The target is Helicase-associated domain-containing protein.

Target sequence: MAMEDGPSREPADRLEQRWLATYGQIRSFRATKGKLPLEAGVGSEATLGGWLRNQRRRHKRGRMPAWQADLLQRIPGFVWEPAVGAWWVKLELLRAFLEREGRVPRYRSVDAGERELAAWVHKQRHHFRQGRLRPDRAAALRRLPFKIV

Starting minibinder sequence: SEEQVVDELLKALKKAIALARYAYKKYGEKKLKAVLKELKSIYRKVKREGTKNDEDHLENAYDAVESVMDAAKKDKDIVEKGRALKKIIRQL

All structures and binding outcomes described here are computed predictions, and none has been measured in an experiment.

## Step 1: N60D

The modeled complex suggests that N60D greatly loosens binding compared with the starting design, our first reference. Binder N60, on helix 3, only grazes target N54, and with aspartate in its place the binder cannot be placed reliably on the target. The substitution keeps the side chain's size but turns a neutral amide into an acid. The charge or the loss of a hydrogen bond donor may be responsible, although so faint a contact does not explain so large an effect. N60 stays.

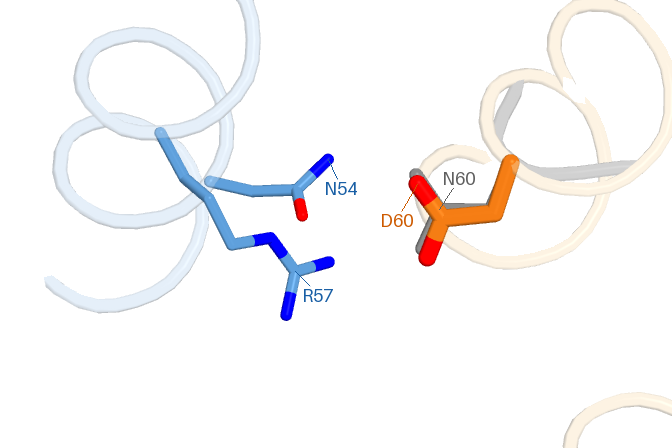
N60D laid onto the reference pose near target N54 and R57, with the old side chain in gray, the new one in orange and target residues in blue. Dashes in these pictures mark polar contacts in a single prediction; some don't hold up in repeat predictions, and the text doesn't count them.

## Step 2: E59D

Computational scoring of E59D against the target places it far below the reference. Binder E59, on helix 3, hydrogen bonds to target Q55, and it both lies against target R58 and forms a salt bridge with it. The variant has no dependable bound structure. Aspartate keeps the charge but is one methylene shorter, which suggests that the acid here needs the reach of glutamate.

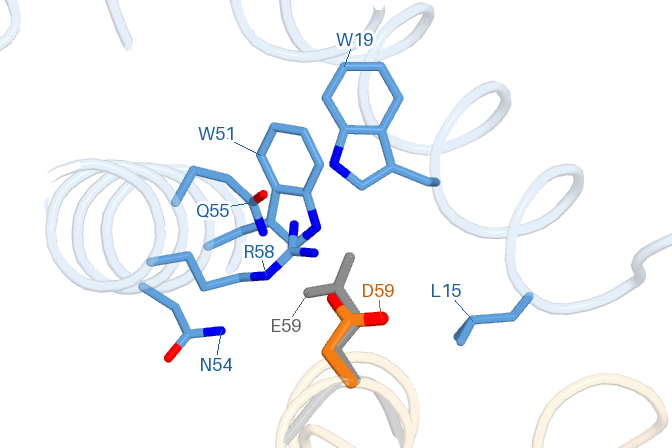
E59D superimposed on the reference pose, with target residues including Q55 and R58.

## Step 3: D63W

Following D63W, predicted binding to the target is sharply reduced. In the reference, binder D63 on helix 3 forms a salt bridge with target R58 and rests against target R63. With tryptophan, no convincing complex emerges. A small acid is a natural partner for two arginines, so the lost charge and the added bulk may both count against the substitution.

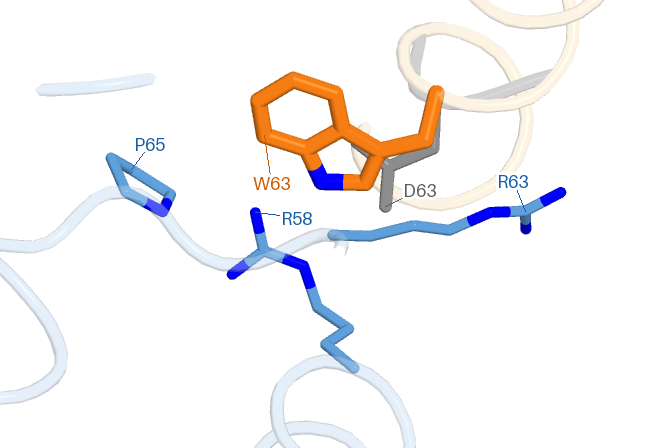
D63W overlaid on the reference pose beside target R58, R63 and P65.

## Step 4: V5I/L58E

Per the model, V5I/L58E probably impairs recognition of the target severely. Both binder positions face target R18: V5 brushes it from helix 1, and L58 presses against it from helix 3. The variant's placement is too uncertain to assign new contacts. A glutamate beside an arginine might seem attractive, but it gives up the nonpolar surface that leucine offers to the arginine's hydrocarbon stem. That is a plausible cost, though the two substitutions cannot be judged separately. Neither is kept.

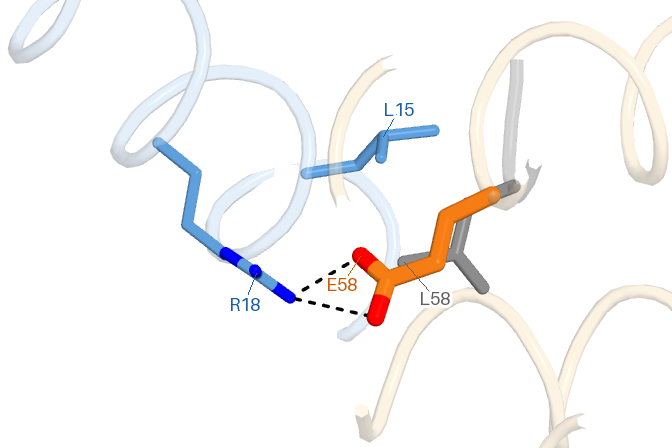
The L58E substitution with target L15 and R18.

## Step 5: D56P

The D56P variant shows greatly improved predicted binding to the target. Binder residue 56, on helix 3, lies against target N54 both before and after, so the contacts alone do not explain the gain. One possibility is that an uncharged side chain is easier to bury here than a carboxylate, which must shed bound water. Proline may also steady the local backbone. The D56P design becomes the reference.

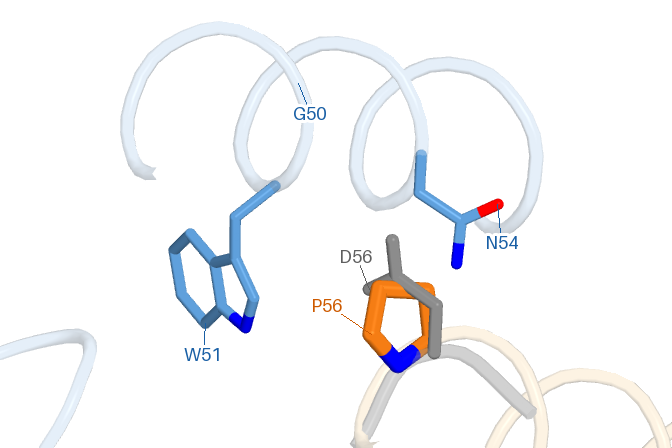
D56P alongside target G50, W51 and N54.

## Step 6: E55Y

With E55Y, the predicted affinity of the binder for the target stays about where it was. Binder E55, on helix 3, sits against target R18 and W51 and hydrogen bonds to target T22, W51 and the backbone of W19. Tyrosine makes no persistent contact with the target. The contacts do not reveal why losing this network costs so little, and a well-connected residue is evidently not always indispensable. The reference retains E55.

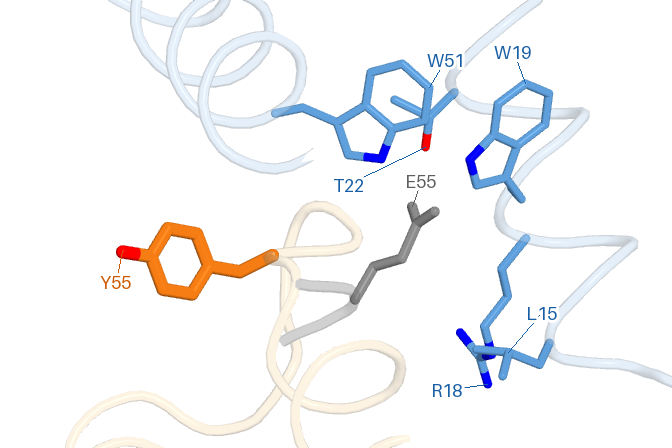
E55Y among target L15, R18, W19, T22 and W51.

## Step 7: S67N

The modeled complex suggests that S67N leaves binding essentially unchanged from the reference. At this helix 3 position, serine and asparagine both hydrogen bond to target R63, so either small polar side chain appears adequate. A salt bridge also appears between binder E2 and target R18, without a clear net benefit. The substitution is not carried forward.

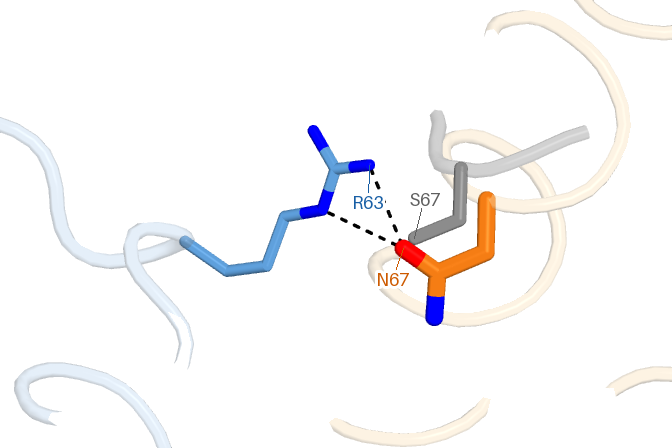
S67N next to target R63.

## Step 8: E38W

Scoring of the modeled E38W complex places it above the reference. Binder E38, on helix 2, forms salt bridges with target R57 and R61 in the current reference, and tryptophan trades these for packing against R61. Exposed salt bridges often contribute little because water competes for both partners, whereas an indole ring offers an arginine a broad, electron-rich face. This may be why the exchange is favorable. The reference now carries E38W/D56P.

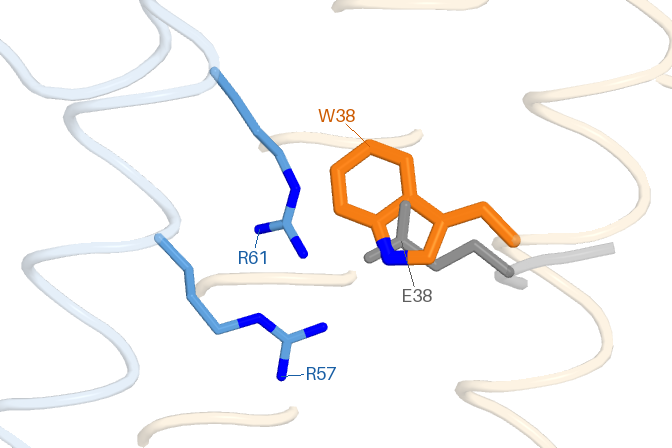
E38W with target R57 and R61.

## Step 9: E66W

Following E66W, computed binding is much weaker than that of the reference. Binder E66, on helix 3, forms a salt bridge with target R63, while the variant finds no well-defined position on the target. The same exchange of glutamate for tryptophan helps at position 38, so a neighboring arginine is not enough to recommend an aromatic ring. Here the charge pair may matter more, or the ring may not fit. E66 is retained.

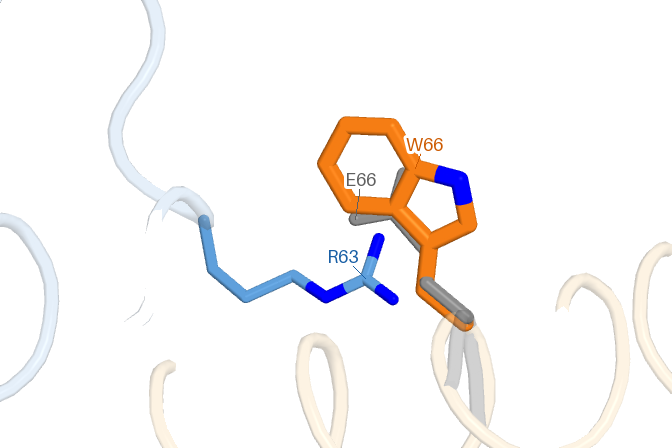
E66W laid onto the reference pose near target R63.

## Step 10: E59R/D70E

Per the model, E59R/D70E probably does severe harm to target recognition. In the reference, binder E59 engages target Q55 and R58, and binder D70, farther along helix 3, forms a salt bridge with target R63. No reliable complex is obtained for the variant. D70E preserves its charge, whereas E59R puts a positive charge where an acid paired with target R58. Repulsion is therefore a reasonable inference, but a contribution from D70E cannot be excluded. Both substitutions are set aside.

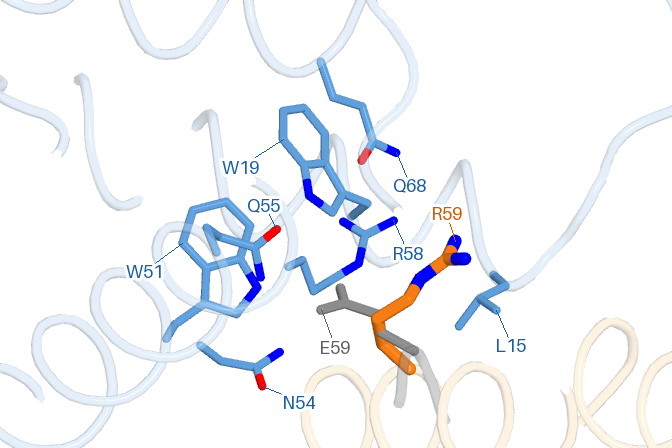
E59R with surrounding target residues, including L15, Q55 and R58.

## Step 11: E59D

The E59D variant, this time built on E38W/D56P, shows greatly reduced predicted binding. Binder D59 keeps the hydrogen bond to target Q55, along with the packing and salt bridge to target R58. However, the binder shifts, and its E55 loses the hydrogen bonds to target T22, W51 and the W19 backbone.

The shorter side chain seems to hold its partners only by pulling the binder out of position. Since E55Y gives up those same hydrogen bonds at little cost, their loss may be a sign of poorer overall fit more than its cause. The reference keeps E59.

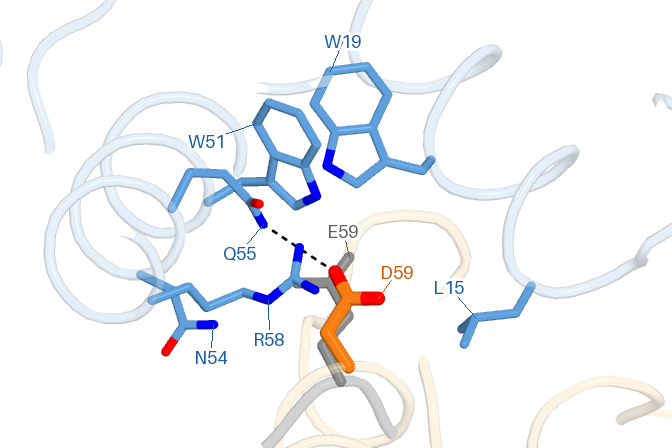
E59D amid target L15, W19, W51, N54, Q55 and R58.

## Step 12: E55D

With E55D, the expected affinity of the binder for the target falls steeply. Binder E55 lies against target R18 and hydrogen bonds to target T22, W51 and the W19 backbone, whereas the aspartate variant has no trustworthy placement. Lost bonds alone are an unlikely explanation, because tyrosine is tolerated in step 6, albeit in an earlier reference. Perhaps a shortened acid leaves a charge in the interface without suitable partners, a penalty that neutral tyrosine would avoid. E55 stays.

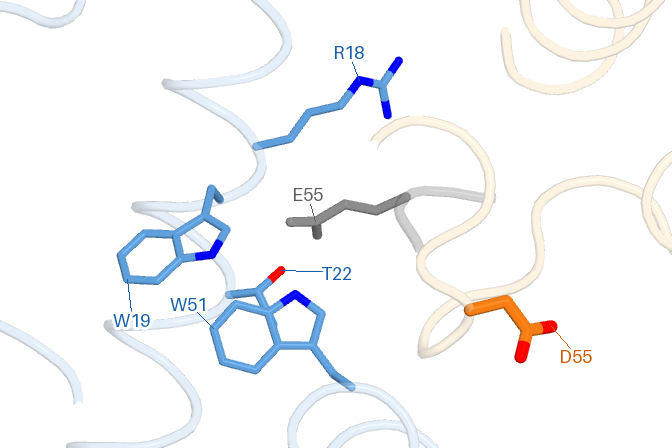
E55D superimposed on the reference pose with target R18, W19, T22 and W51.

## Step 13: V5T

The modeled complex suggests that V5T makes no appreciable difference to binding. Valine and threonine are similar in shape, and each only skims target R18 from helix 1. Elsewhere, binder D54 gains a salt bridge with target R18, binder P56 meets target W51, and binder L58 meets target L15. These additional contacts bring no evident advantage, and the reference keeps V5.

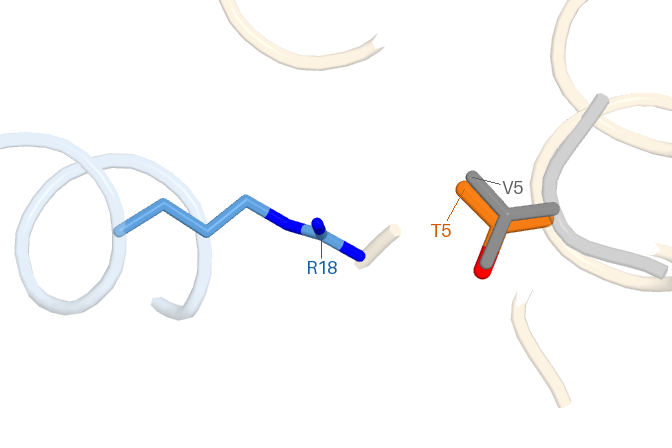
V5T beside target R18.

## Step 14: P56N/Y62N

Computational scoring of P56N/Y62N against the target places it above the reference. Both helix 3 positions keep their partners, with binder residue 56 against target N54 and binder residue 62 against target L15. The new contacts arise elsewhere: binder E59 and R90 both settle against target L15, and R90, on helix 4, forms a salt bridge with target E16.

Replacing a bulky tyrosine or a rigid proline may let the helices seat more closely, but neither substitution can be credited alone. Position 56 remains uncharged, consistent with step 5. Both substitutions enter the reference.

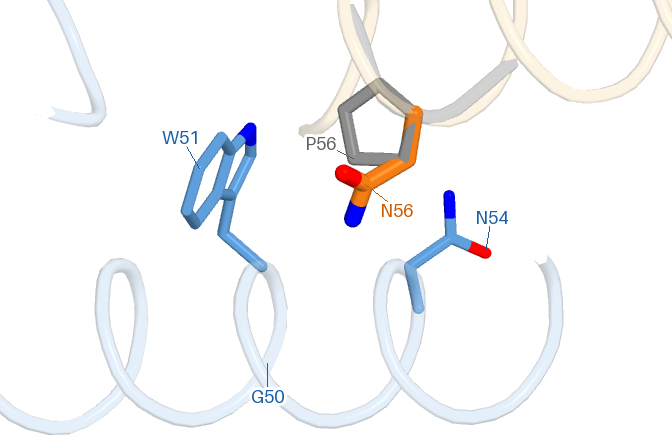
P56N near target G50, W51 and N54, with the previous binder laid onto the new pose.

## Step 15: D63T

Following D63T, predicted binding to the target is reduced. Threonine still rests against target R63 but lacks the salt bridge that binder D63 makes with target R58. A new hydrogen bond between binder E59 and target N54 does not make up the difference. Together with D63W, this suggests that the position favors a negative charge, since even a small neutral replacement carries a cost. D63 is retained.

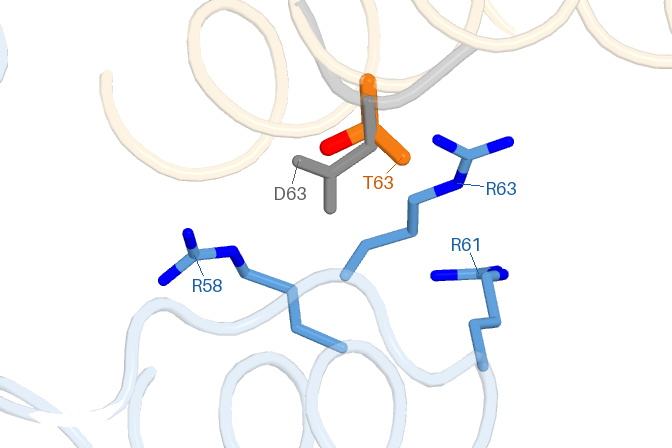
D63T with target R58, R61 and R63.

## The resulting design and the target's preferences

The best design in the series is the reference from step 14. It differs from the start by E38W/D56N/Y62N and is predicted to bind far better, with a confidently modeled interface.

Final sequence: SEEQVVDELLKALKKAIALARYAYKKYGEKKLKAVLKWLKSIYRKVKREGTKNDENHLENANDAVESVMDAAKKDKDIVEKGRALKKIIRQL

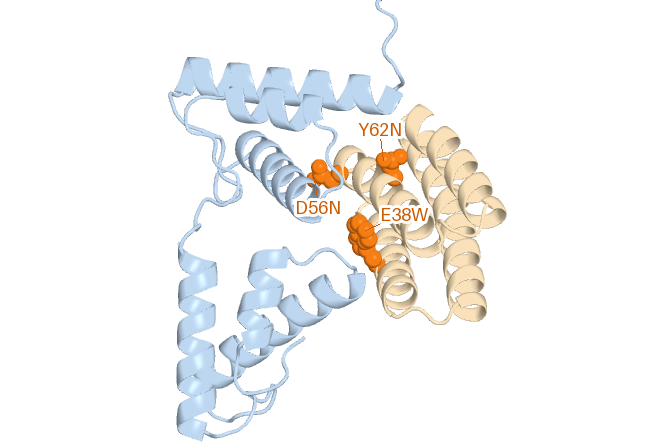
The whole final complex, with the target in pale blue, the binder in pale orange and the side chains that differ from the start as orange spheres.

The predictions favor a binder whose helix 3 presents well-placed acids to an arginine-rich target surface. Binder position 59 is best served by glutamate, reaching target Q55 and R58, and position 63 by aspartate, pairing with target R58. Binder E66 and D70 pair with target R63, which also hydrogen bonds to either serine or asparagine at binder position 67. Glutamate at binder position 55 bonds to target W19, T22 and W51, although tyrosine fares about as well.

Other binder positions favor neutral side chains: tryptophan at 38 against target R61, and proline or asparagine at 56 against target N54, the latter tested only together with asparagine at 62 against target L15. Binder L58 lies against target R18, while binder R90 and L92 add backbone hydrogen bonds to target R14, L15 and R18, whose importance is untested.

The predictions argue against shortening the binder's glutamates at 55 or 59, placing aspartate at 56 or 60, removing the acid at 63, or putting tryptophan at 66. They also disfavor V5I/L58E and E59R/D70E as pairs. Negative charge appears to suit this target where the side chain has the position and length to meet a partner.